User: The target is a beta-mannosidase Ig-fold domain-containing protein from an Acidobacteriota bacterium, possibly just one domain of it, and the binder is a 94-residue minibinder.

Target sequence: MMFSRPEIKTEITAGEKGFKITLATDKVAKAVFLSGLSEEGRFVDNYFNLVPGKKTEIEFRANSKMSADEFRKKLKVRSLVDAFL

Starting binder: SEAPFKAIEAMSDEEIDAAGREVASAPGASDEDAFYVRLVLFAAKDGREGMRKVPPSLRRESLEVLERLARNPSLSPRVRRSLELAIEILRAHQ

Predicted starting complex, target first:
Amino acid sequence: MMFSRPEIKTEITAGEKGFKITLATDKVAKAVFLSGLSEEGRFVDNYFNLVPGKKTEIEFRANSKMSADEFRKKLKVRSLVDAFL
Amino acid sequence: SEAPFKAIEAMSDEEIDAAGREVASAPGASDEDAFYVRLVLFAAKDGREGMRKVPPSLRRESLEVLERLARNPSLSPRVRRSLELAIEILRAHQ
Repeated sequence: MMFSRPEIKTEITAGEKGFKITLATDKVAKAVFLSGLSEEGRFVDNYFNLVPGKKTEIEFRANSKMSADEFRKKLKVRSLVDAFL
Repeated sequence: SEAPFKAIEAMSDEEIDAAGREVASAPGASDEDAFYVRLVLFAAKDGREGMRKVPPSLRRESLEVLERLARNPSLSPRVRRSLELAIEILRAHQ
């Protein structure tokens, strides 16, 4: 059986207190988590599943002002990719 | 206790990523194993509240993986110590 990696799309919207990350997937993505910014702030929620047809919004609260470009460069999105059907 | 959390909190994001890369490259370990290592270390770095956000089933799966990895002789002492700290935390959160 061939493994099929989900493609997770992210949209980042800047706000007054940090960023909103909107995530969508083309296939079930299990155990999705965001990382890479522990010194810059905190994700309000994390460690979730994504299913096709539903968007998930995660808030990142920044410790201080930072650019969207810096945020995008540091943000990492991982999921468990070894699930069998 | 707080000591394992404080030790992992002191790890940088780069150090956690490096631990994951070592696991992924180690004989007898896999990219899936490295996924669990990164997940648990990043969650623990956010303290008790970070660990509590990890779903119970994912905490259980992570514990099984990390306990096996802790017995892998190919891992460096530094990574093994990080795994032992994470295991202590995971056992307390089952």

What does the site look like?

Expert: It spans strands and loops. The target offers nonpolar and aromatic surface at A31, F33, Y47 and L80, small polar groups at S35 and S38, and positive charge at R5, R42, K76 and R78. The binder meets it mainly with helix 3. Every structure and binding effect here is computed rather than measured.

User: What does Y36I do in the binder's helix 3?

Expert: The variant is predicted to bind far worse. Y36 rests against the target's L80, and with isoleucine the binder has no reliable placement. A shorter, branched side chain probably cannot replace the ring's broad surface.

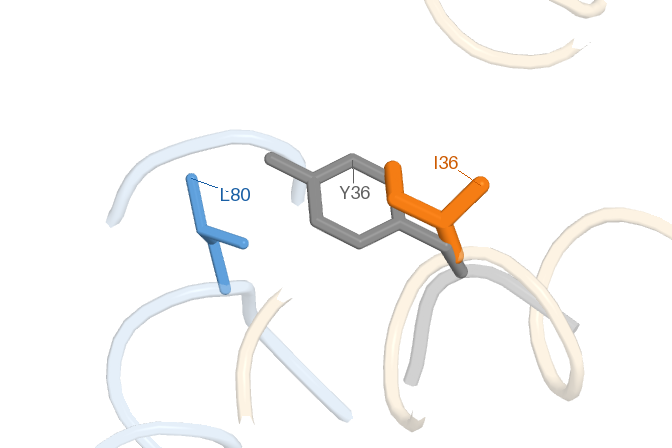
Y36I beside the target's L80, with the old side chain in gray, the new one in orange and target residues in blue. Dashes in these pictures mark polar contacts in a single prediction; the text counts only contacts that most of the models share.

User: And K45R, further along that helix?

Expert: Predicted affinity falls sharply. K45 lies against the target's S38, which arginine only grazes. Binder F42 and P55 gain packing, but D13 loses its contact with target G36 and its hydrogen bond to the S38 backbone, and D46 loses its salt bridge to target R42. The bulkier tip may unsettle this polar edge.

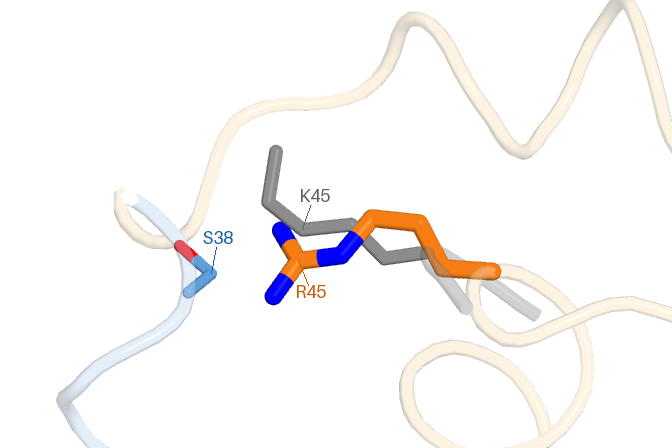
K45R near the target's S38.

User: What about F35I?

Expert: The modelled interface deteriorates severely. F35 touches the target's A31, F33, R78, S79 and L80, whereas the isoleucine variant has no trustworthy pose. Spanning that patch seems to take a large, flat ring.

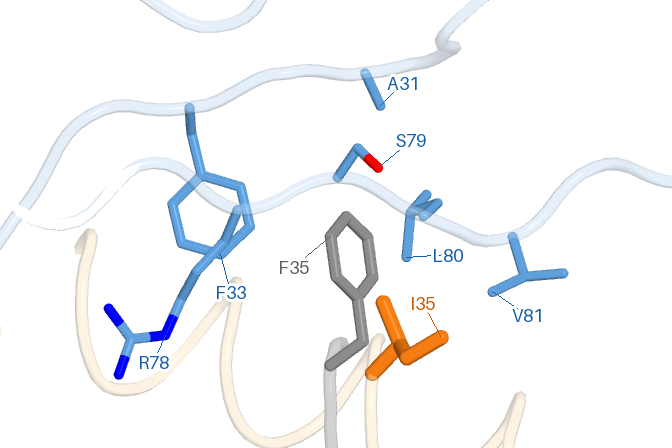
F35I among the target's A31, F33, R78, S79 and L80.

User: How does R38K fare?

Expert: It is a much poorer predicted binder. R38 packs against the target's R78 despite their like charges, and with lysine the complex becomes uncertain. Lysine may keep the repulsion while losing the packing that offsets it.

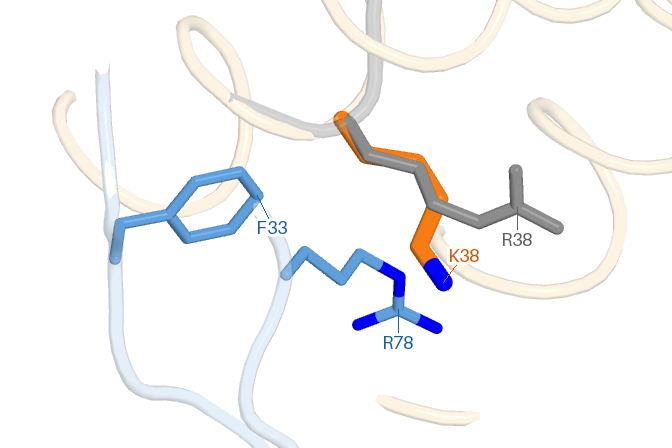
R38K laid onto the parent's pose, near the target's F33 and R78.

User: What happens with F42L?

Expert: The modelled interaction gets far weaker. F42 covers the target's S35, and the leucine variant finds no convincing fit. Leucine is still hydrophobic, so the ring's shape may be what matters.

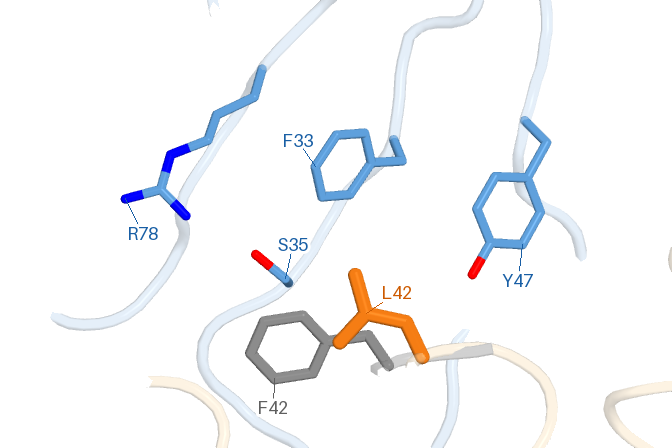
F42L with the target's F33, S35, Y47 and R78.

User: And P55A, in a binder loop?

Expert: Predicted affinity drops steeply. P55 only brushes the target's Y47, and alanine makes no lasting contact. Binder L39 also loses Y47, and K53 loses its hydrogen bond to the target's F43 backbone. Proline's rigidity may hold the nearby residues in position.

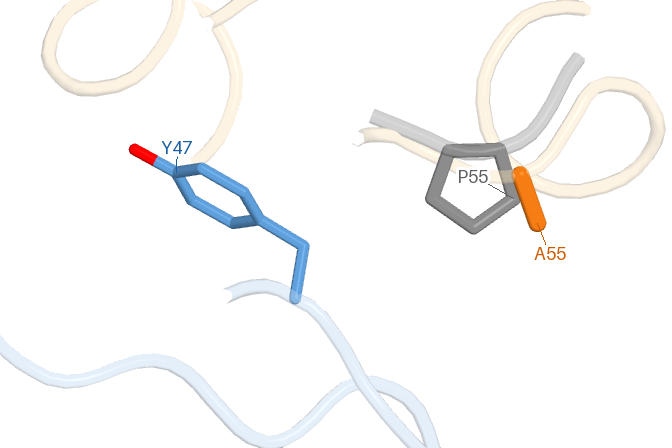
P55A near the target's Y47.

User: What about L39Y/L58F?

Expert: This pair is predicted to bind much worse. L39 sits against the target's F33 and Y47, and L58, in helix 5, against A31. With both enlarged, the binder's placement is doubtful. Crowding is plausible, but either mutation could be responsible.

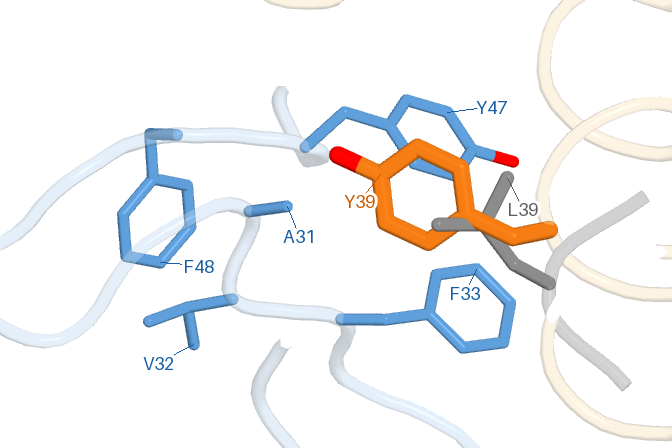
L39Y near the target's A31, F33 and Y47.

User: And E32D/F42L?

Expert: The modelled interface deteriorates badly, leaving no dependable pose. In the parent sequence, E32 leans on the target's L80 and F42 on S35. F42L alone already causes a large predicted loss, so this says little about the shorter aspartate.

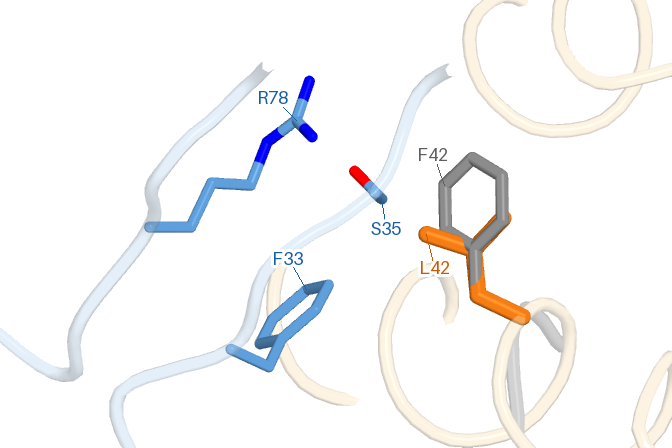
F42L laid onto the parent's pose, near the target's F33, S35 and R78.

User: What does D31E do in helix 3?

Expert: Predicted affinity rises, and this variant becomes the parent sequence. Neither residue touches the target consistently in this comparison, so contacts do not explain the gain. Glutamate generally suits helices better than aspartate, which may contribute.

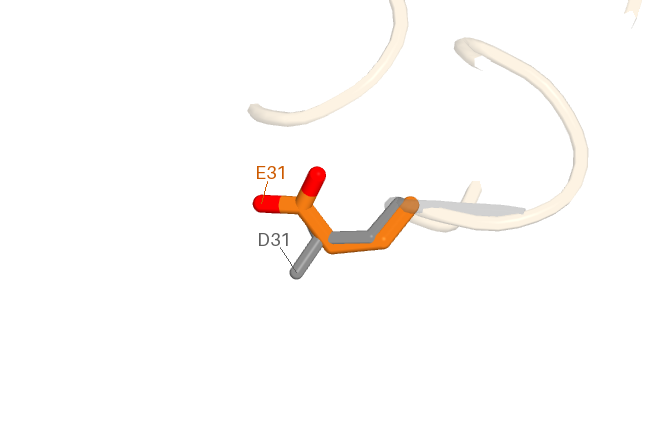
D31E, with no target residue close enough to be drawn.

User: How about E9Q, in helix 1?

Expert: Predicted binding is essentially unchanged, and the parent sequence stays. E9 grazes the target's R42, while glutamine makes no persistent contact. Binder D46 loses its salt bridge to R42 and K53 comes near that like charge, suggesting that this edge tolerates some rearrangement.

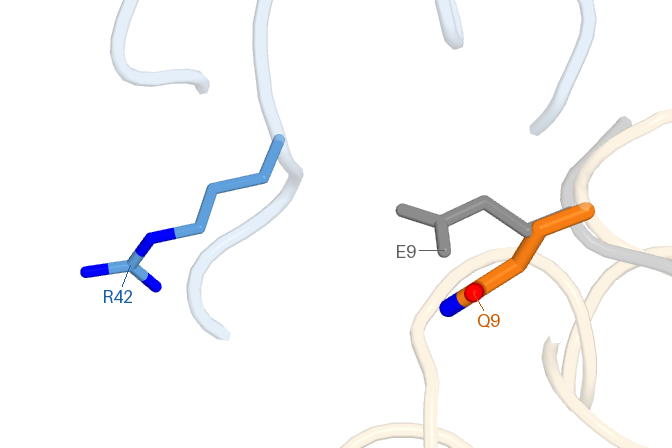
E9Q near the target's R42.

User: And Y36L?

Expert: The modelled interaction gets much weaker. Leucine loses tyrosine's hold on the target's L80, while binder R38 comes away from R78 and L58 from A31. Together with Y36I, this suggests that a medium aliphatic side chain lacks the reach or shape needed here.

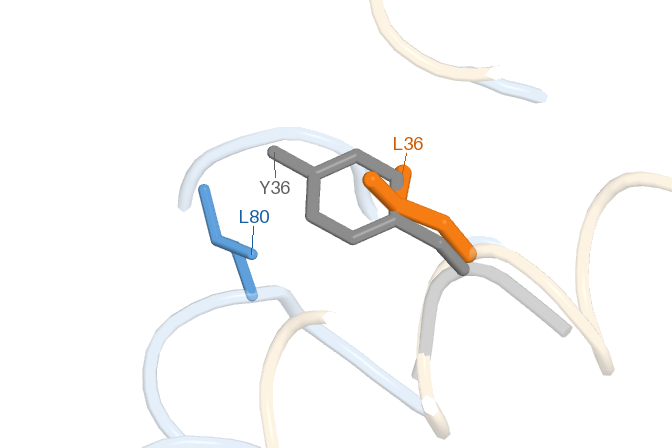
Y36L beside the target's L80.

User: What about E32V/R38T?

Expert: It is a better predicted binder and becomes the parent sequence. Position 32 trades its contact with the target's L80 for nonpolar packing on A83 and F84. T38 only skims the target's F33 and R78, removing a positive charge beside R78, and binder D17 gains a salt bridge to K76. Added packing and reduced repulsion could both help, but neither mutation is tested alone.

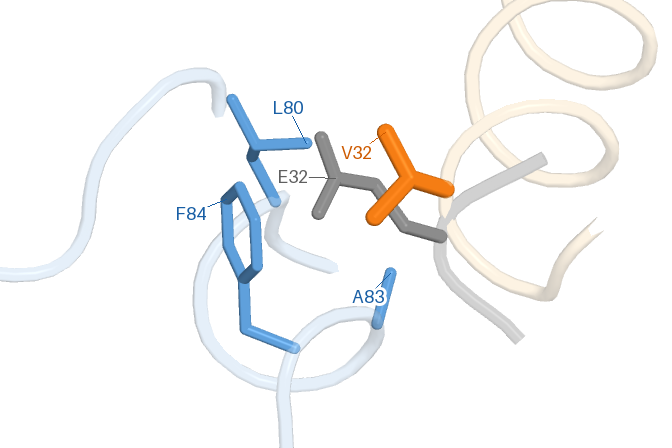
E32V with the target's L80, A83 and F84.

User: What does L39M do?

Expert: Predicted affinity holds about level, so L39 stays. Methionine packs against the target's F33 and Y47 as leucine does, although binder F35 loses a contact with A83. A flexible nonpolar chain of similar size appears to fit.

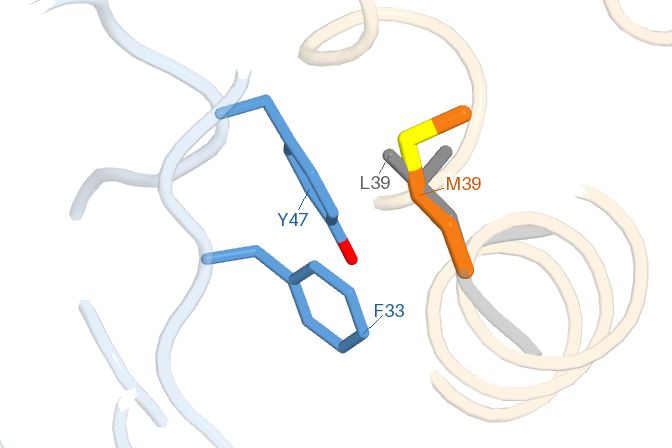
L39M with the target's F33 and Y47.

User: And F35K?

Expert: The variant is predicted to bind worse. Of the ring's broad contact patch, lysine keeps only the target's L80, and it brings positive charge near R5. Salt bridges form from binder E31 to R5 and E49 to R42, but E31 loses A83, V32 loses F84, and D13 loses its bond to the S38 backbone. As with isoleucine, losing the ring's coverage seems costly.

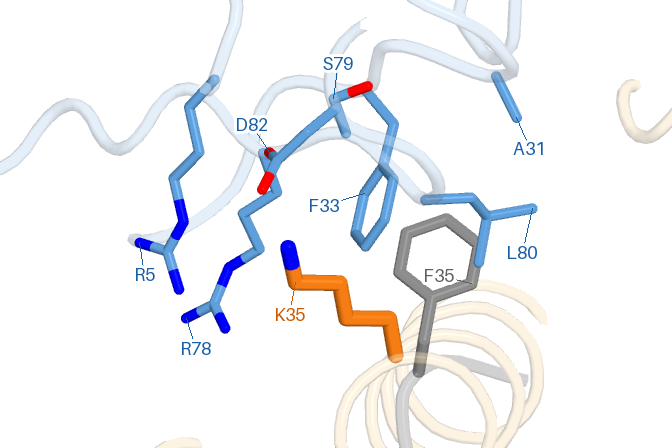
F35K among the target's R5, A31, F33, R78 and L80.

User: How does V32Y/D46W fare?

Expert: Predicted affinity falls a long way. In the parent sequence, V32 packs on the target's A83 and F84, and D46 pairs with R42. With both replaced by large rings, no credible pose emerges. Bulk or the lost charge could be responsible, and the two mutations cannot be separated.

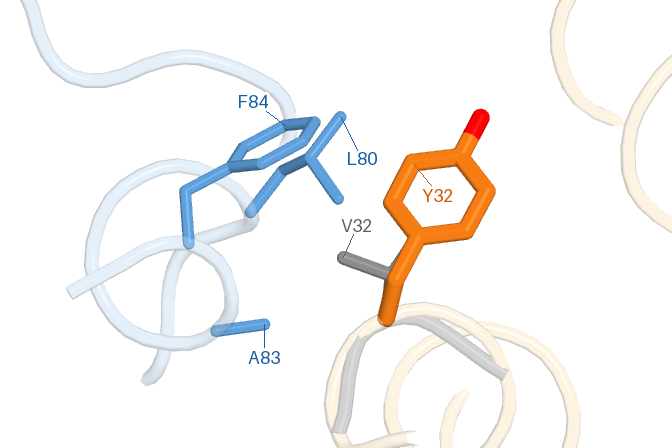
V32Y laid onto the parent's pose, near the target's L80, A83 and F84.

User: What about F42H?

Expert: The modelled interface improves, making this the parent sequence. Histidine keeps phenylalanine's packing on the target's F33 and S35 and adds a hydrogen bond to R78. Unlike leucine it preserves a flat ring, and its nitrogens probably suit these partly polar surroundings.

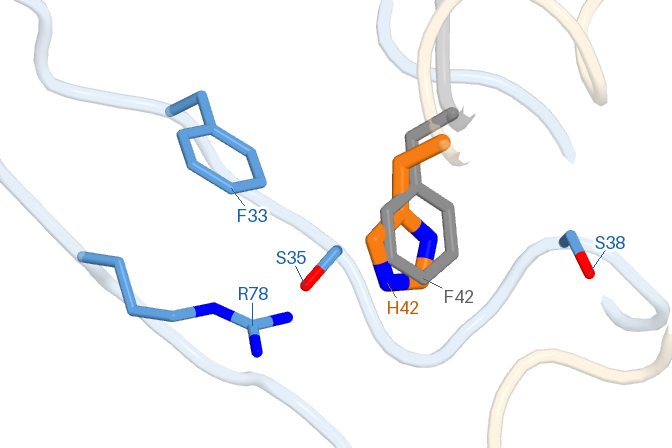
F42H with the target's F33, S35, S38 and R78.

User: And L39M on this parent sequence?

Expert: The modelled interaction is about as strong as before. Both side chains cover the target's F33 and Y47, so methionine offers no evident advantage and leucine is kept.

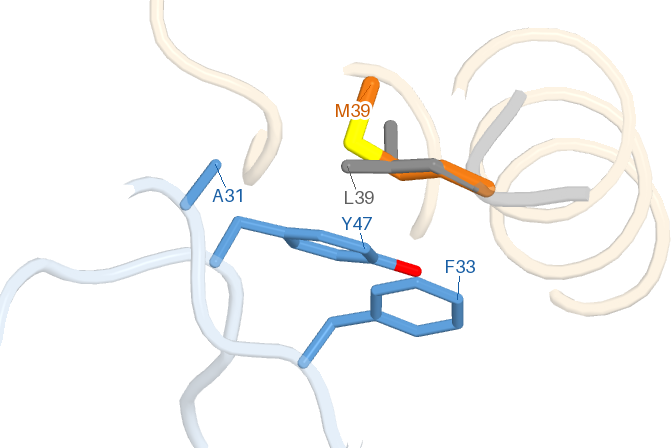
L39M with the target's A31, F33 and Y47.

User: Which design comes out best overall?

Expert: The one carrying D31E/E32V/R38T/F42H, which is predicted to bind far better than the start and has a confidently modelled interface.

Its sequence: SEAPFKAIEAMSDEEIDAAGREVASAPGASEVDAFYVTLVLHAAKDGREGMRKVPPSLRRESLEVLERLARNPSLSPRVRRSLELAIEILRAHQ

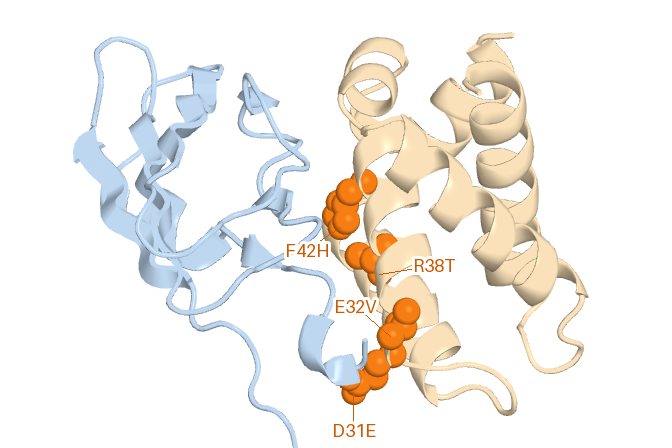
The whole final complex, with the target in pale blue, the binder in pale orange and the side chains that differ from the start as orange spheres.

User: So what does this target want from a binder?

Expert: The predictions favor rings at three binder positions: F35 across the target's A31, F33 and R78 to L80, Y36 against L80, and H42 on F33 and S35, where it also bonds to R78. Leucine or methionine suits position 39, against F33 and Y47. Binder A43, K53 and V54 also contact Y47, L58 covers A31, and P55 probably steadies the loop.

Around this core, the final model pairs binder acids with target bases: D17 with K76 and R78, and E31 with R5. Binder D13 hydrogen-bonds to the L37 and S38 loop, K53 bonds to the F43 and V44 backbone, and K45 packs on S38 and pairs with E39. Small, uncharged V32 and T38 are favored as a pair, though neither keeps a firm contact in that model.

The predictions argue against aliphatic replacements for the rings, lysine at 35 or 38, arginine at 45, alanine at 55, and paired large aromatics at 39 and 58 or at 32 and 46.